# Fitting a minibinder to a GTP pyrophosphokinase

The surface this binder covers is made of a helix, a neighbouring strand and the loops around them, with hydrophobic side chains, exposed backbone and a few positive charges. It belongs to a GTP pyrophosphokinase from Eubacteriales.

The target sequence, possibly a single domain of the enzyme: MEVSWSSAGKGKFEAEIQIKAIDRRGIVNEITHIVAMDKLSLNGINARKGKDSIVSINLLVEVNDTEELKILMKKLKAIPGVESIYRMTN

The starting design, an 87-residue minibinder: SIEELIKEVQKLVKDDPELQKKLQRVIDKYKNGSESALEIAAKIINILYEVLIVLEEKGIDDEKLKKYVKKLPEKFEDLFYEKLRNQ

The binder meets the target mainly through its third and fourth helices. All structures and binding effects here are computed, not measured. Each mutant is made from the incumbent, the best design so far, and compared with it.

1. Q: Binder Glu77, in helix 4, rests against target Gly26 and hydrogen-bonds to its backbone. What does Glu77 to Leu do? A: The mutant ranks lower, and the model cannot place it reliably. Leucine's side chain cannot form hydrogen bonds, which may explain the setback.

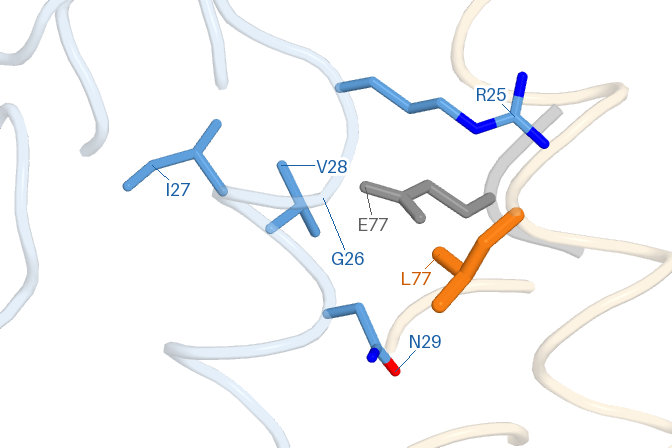
Binder Glu77 to Leu beside target Arg25 through Asn29, with the old side chain gray, the new one orange and target residues blue. Dashes in these pictures mark polar contacts in a single prediction; the description keeps to bonds found in a majority of the models.

2. Q: How does a polar replacement, Glu77 to Asn, fare against the same target Gly26 backbone? A: It is predicted to bind more weakly, again without a dependable pose. Both replacements are shorter than glutamate and uncharged, so reach or charge probably matters. Glu77 stays.

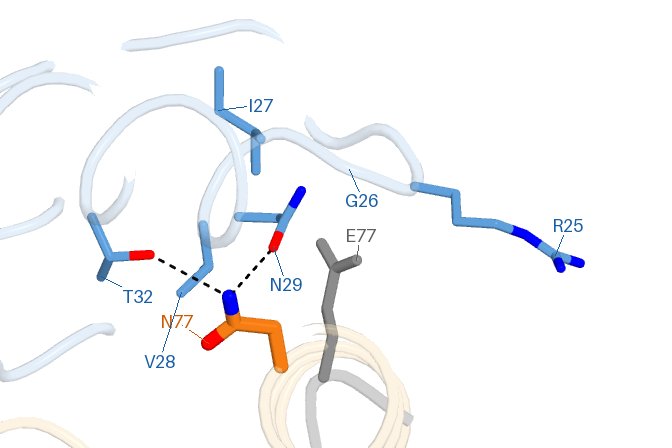
Binder Glu77 to Asn, with target Arg25 through Asn29 and Thr32.

3. Q: The binder's last residue, Gln87, hydrogen-bonds to the backbone of target Ala47. What comes of Gln87 to Met? A: The ranking is essentially unchanged, and the incumbent remains. Methionine finds no lasting contact, suggesting that the bond from this terminal loop contributes little.

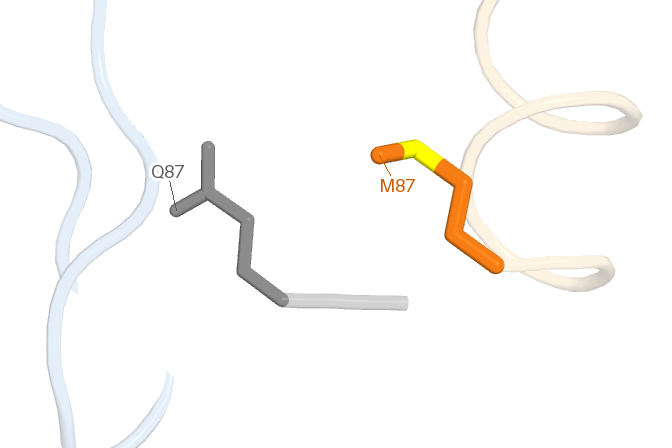
Binder Gln87 to Met, with the old binder overlaid on the new pose and no target residue near enough to draw.

4. Q: Binder Glu39, in helix 3, grazes target Ile45 and Asn46. What about Glu39 to Pro? A: This replacement is expected to hurt and is dropped. No trustworthy pose emerges. Proline removes the negative charge and may also distort the helix.

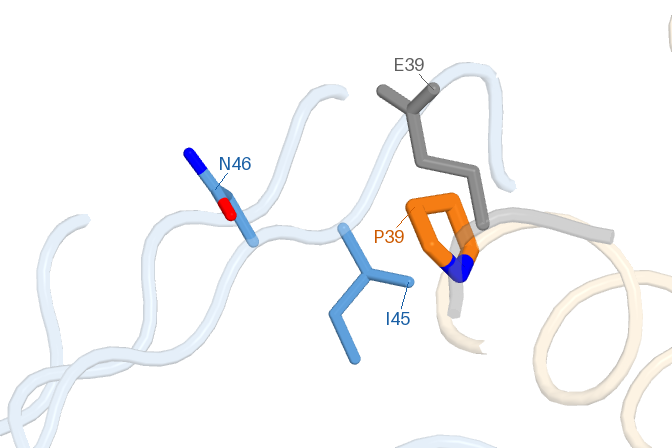
Binder Glu39 to Pro, near target Ile45 and Asn46.

5. Q: Binder Ile45, in helix 3, leans on Asn29 of the target helix. How does Ile45 to Met compare? A: It is predicted to bind more tightly and becomes the incumbent. Methionine touches target Val28 and Thr32 as well as Asn29, probably because its longer, flexible chain can follow the surface. Binder Glu77 also gains hydrogen bonds to the backbone of target Val28 and Asn29, and binder Glu39 meets target Gly44.

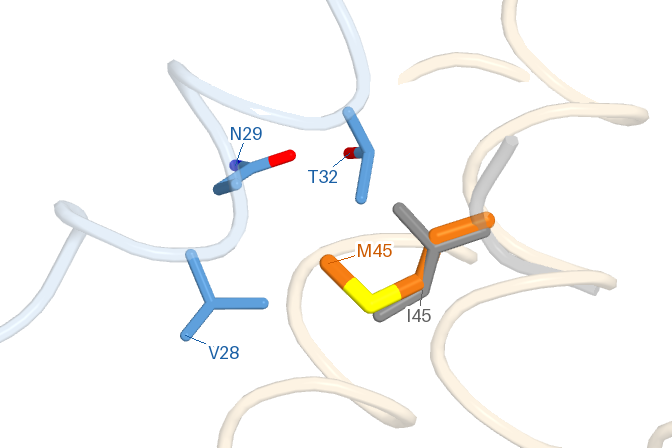
Binder Ile45 to Met, with target Val28, Asn29 and Thr32.

6. Q: Binder Arg85, in helix 4, only brushes target Lys49. Does Arg85 to Gln matter? A: The mutant is superior by the score and is carried forward. Glutamine has no stable partner in this pose, and binder Glu77 loses its bond to target Val28, so the contacts do not explain the gain. Less charge repulsion near target Lys49 is one possibility.

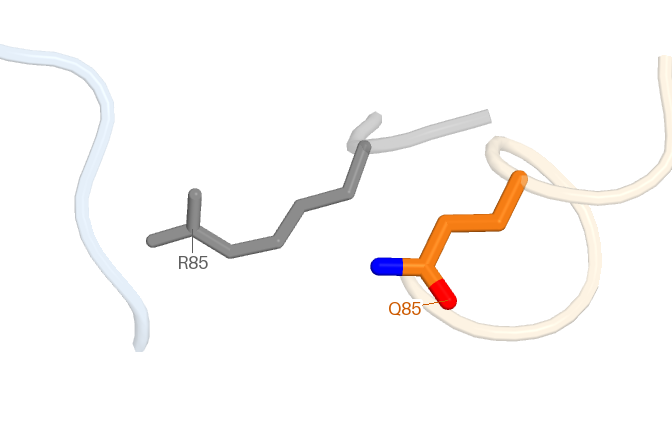
Binder Arg85 to Gln, with the old binder overlaid on the new pose and no target residue within drawing range.

7. Q: Binder Tyr49, in helix 3, lies across target Asn29, Thr32 and His33 and hydrogen-bonds to that asparagine. What follows from Tyr49 to Phe? A: It ranks lower, so tyrosine stays. The ring keeps its neighbours, but the hydrogen bond disappears with the hydroxyl, a likely cause. Amid other shifts, binder Leu38 loses target Val28, Asn46 and Ala47.

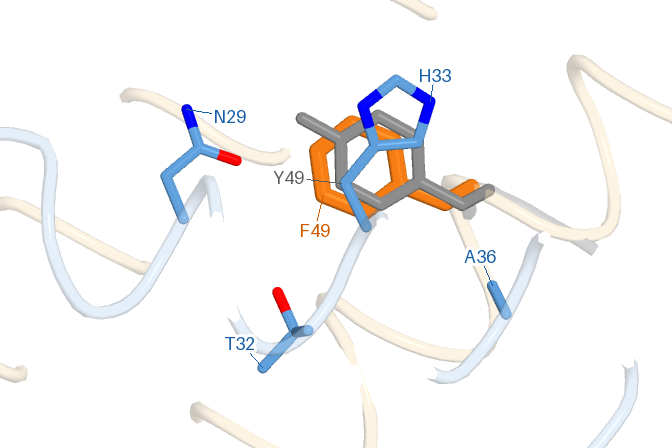
Binder Tyr49 to Phe, with target Asn29, Thr32, His33 and Ala36.

8. Q: Binder Glu39 now sits against Gly44 and Ile45 of the target strand. What happens when Glu39 to Arg reverses its charge? A: The mutant is far less likely to bind, by the model, and has no reliable pose. A long, positive side chain may be a poor match for this spot, and glutamate is kept.

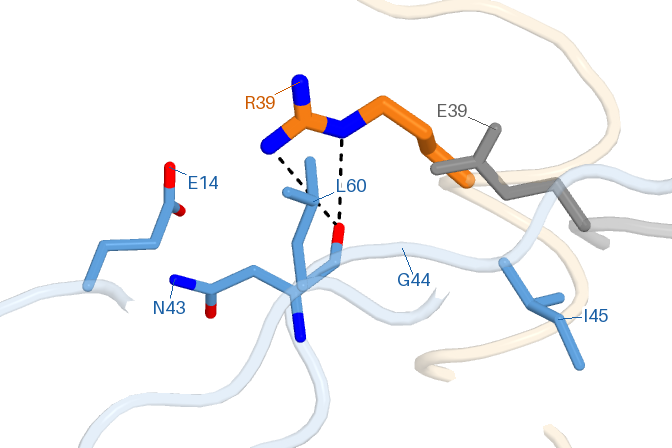
Binder Glu39 to Arg, with target Glu14, Asn43, Gly44, Ile45 and Leu60.

9. Q: And Glu39 to Met, which offers target Gly44 and Ile45 an uncharged neighbour? A: It ranks far below the incumbent. Methionine contacts target Asn43 and Gly44. Binder Pro73 and Glu74 gain backbone hydrogen bonds, but binder Leu38 loses its packing. With proline, arginine and methionine all inferior, the acidic group itself may help position the binder.

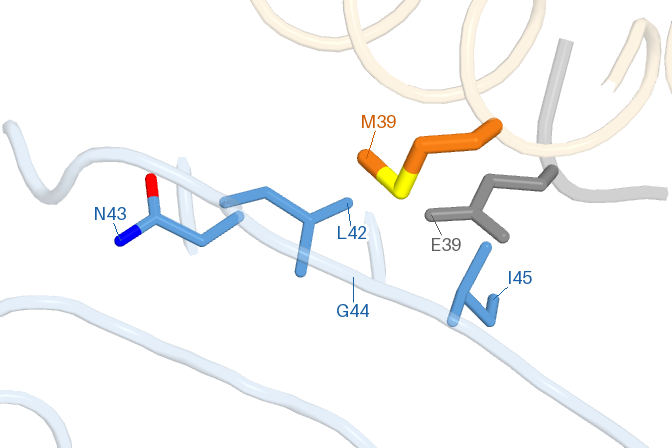
Binder Glu39 to Met, beside target Leu42 through Ile45.

10. Q: Binder Ala42, in helix 3, sits against target Ile45. What is the effect of Ala42 to Ile? A: Predicted binding is much weaker, and the replacement is dropped. Isoleucine still touches target Ile45, but binder Leu38 loses its contacts while the binder's C-terminal end gains some. The branched side chain plausibly crowds a tight space and tilts the binder.

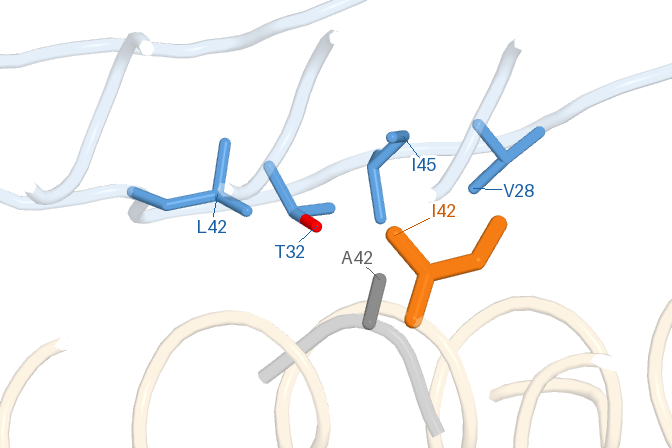
Binder Ala42 to Ile, among target Val28, Thr32, Leu42 and Ile45.

11. Q: Binder Ile53, in helix 3, covers Ala36 and Met37 at the end of the target helix. Where does Ile53 to Val land? A: It ranks higher and takes over as incumbent. Valine merely skims target Ala36, Met37 and Lys39. Binder Asn46, Glu50 and Phe80 gain packing against target Thr32, Ala36 and Ala47 respectively, while binder Leu38 and Glu39 give some up. The smaller side chain may let its neighbours settle closer.

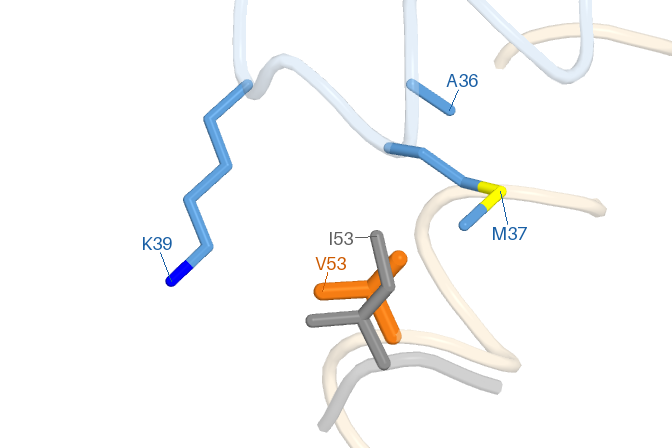
Binder Ile53 to Val, with target Ala36, Met37 and Lys39.

12. Q: Binder Leu84, in helix 4, nestles among target Ala47, Arg48, Lys49 and Val55. How does Leu84 to Met do? A: It is far inferior by the score, so leucine remains. Methionine keeps only target Lys49 and Val55, and binder Gln87 loses its bond to target Ala47. Leucine's forked shape seems to fill this patch better than an unbranched chain.

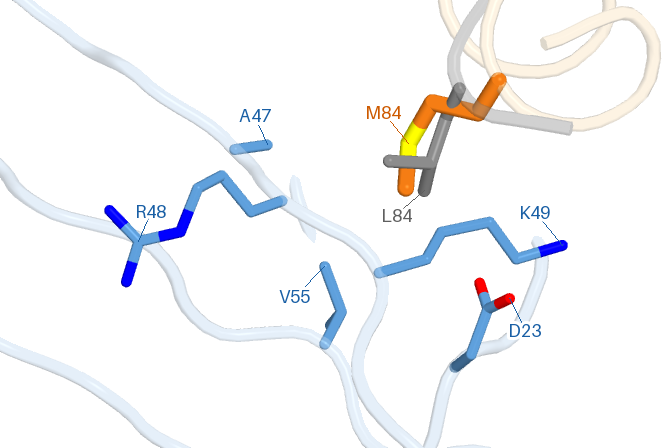
Binder Leu84 to Met, with target Asp23, Ala47, Arg48, Lys49 and Val55.

13. Q: Binder Glu57, in helix 3, forms a salt bridge with target Lys39. What does Glu57 to Gln change? A: It is expected to hurt, and the incumbent stands. Glutamine makes only glancing contact with the lysine, and a hydrogen bond that binder Gln85 has by now formed with target Asp23 is among the other losses. Since glutamine resembles glutamate in shape, the missing charge is the likely cause.

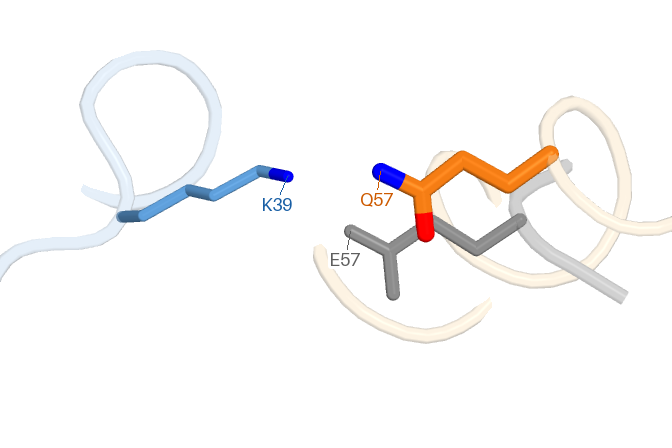
Binder Glu57 to Gln, beside target Lys39.

14. Q: Ala42 to Gly removes the binder methyl group that touches target Ile45. What is the result? A: The mutant is more likely to bind, by the model, and is the new incumbent. Glycine lightly touches target Thr32, Leu42 and Ile45, while binder Glu39 gains contact with target Asn46. Together with the isoleucine result, this suggests that a close approach outweighs glycine's usual cost to helix stability.

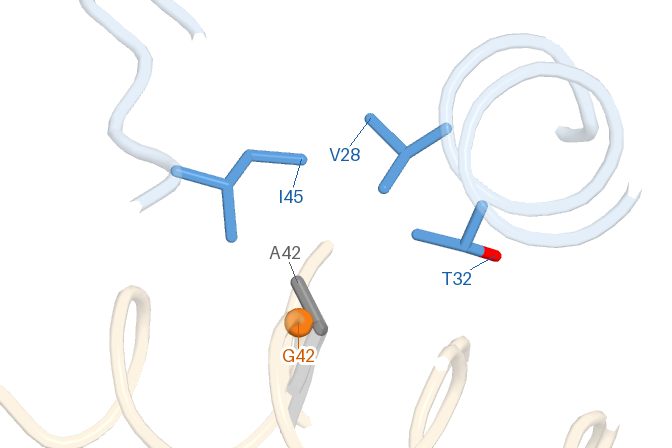
Binder Ala42 to Gly, with target Val28, Thr32 and Ile45.

15. Q: Binder Tyr49 still bonds to target Asn29 and covers target Thr32 and His33. What about Tyr49 to Leu? A: The mutant ranks far lower and is set aside, with its pose uncertain. Leucine lacks both hydroxyl and ring. Its drop is steeper than phenylalanine's, though from a different incumbent, suggesting that both features count.

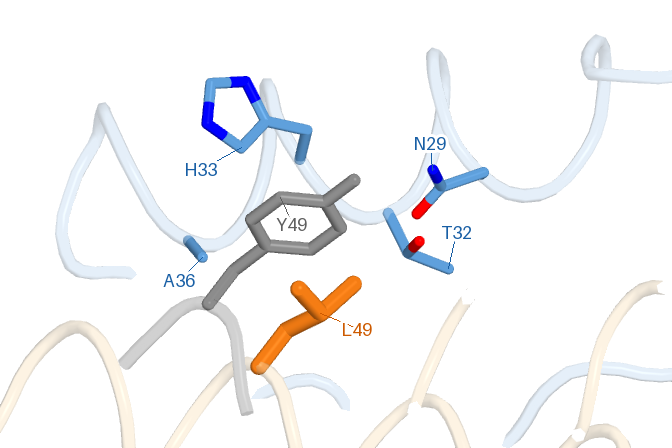
Binder Tyr49 to Leu, with target Asn29, Thr32, His33 and Ala36.

16. Q: Glu57 to Asp shortens the binder side chain paired with target Lys39. How does it rank? A: About level with the incumbent, which is retained. Aspartate keeps the salt bridge, although binder Gln87 loses a bond to the backbone of target Lys49. Given the glutamine result, charge appears more important here than length.

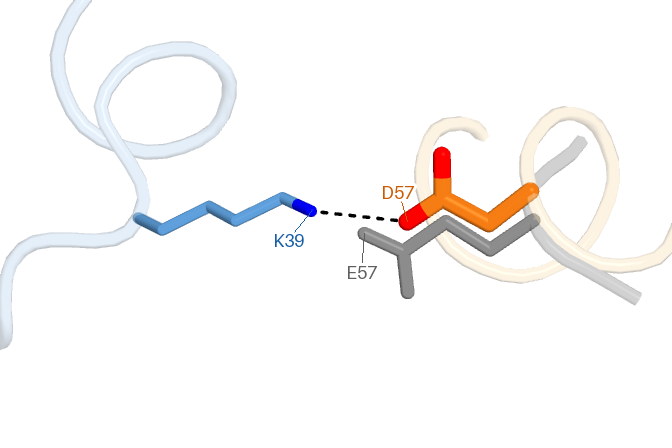
Binder Glu57 to Asp, beside target Lys39.

The best design overall is mutant 14, which carries Ala42 to Gly, Ile45 to Met, Ile53 to Val and Arg85 to Gln. It ranks far higher than the starting design, and its interface is predicted with confidence.

Its sequence: SIEELIKEVQKLVKDDPELQKKLQRVIDKYKNGSESALEIAGKIMNILYEVLVVLEEKGIDDEKLKKYVKKLPEKFEDLFYEKLQNQ

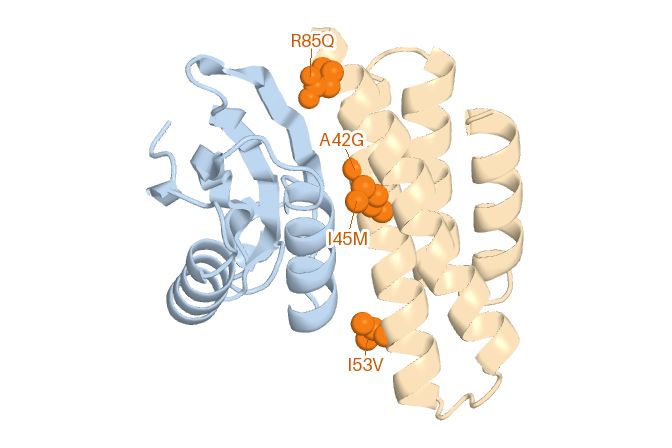
The final complex, with the target pale blue, the binder pale orange and side chains that differ from the start as orange spheres.

So what does this target want from a binder? Along the target helix, the predictions favor a flexible hydrophobic side chain at binder position 45 and a tyrosine at 49, offering both a ring and a hydrogen bond. They favor small residues nearby, glycine at 42 and valine at 53. Against the target's strands they prefer leucine at binder position 84, with neutral glutamine over arginine at 85. They also favor glutamate at binder positions 39 and 77, and either acid at 57 to pair with target Lys39.

Other modelled contacts are untested by replacement. Binder Asp78 pairs with target Arg25, binder Phe80 covers target Val28 and Ala47, and binder Lys43 and Asn46 hydrogen-bond to the target backbone.

The predictions argue against adding bulk at binder position 42, trimming the tyrosine at 49, putting methionine at 84, or giving up the acids at 39, 57 and 77.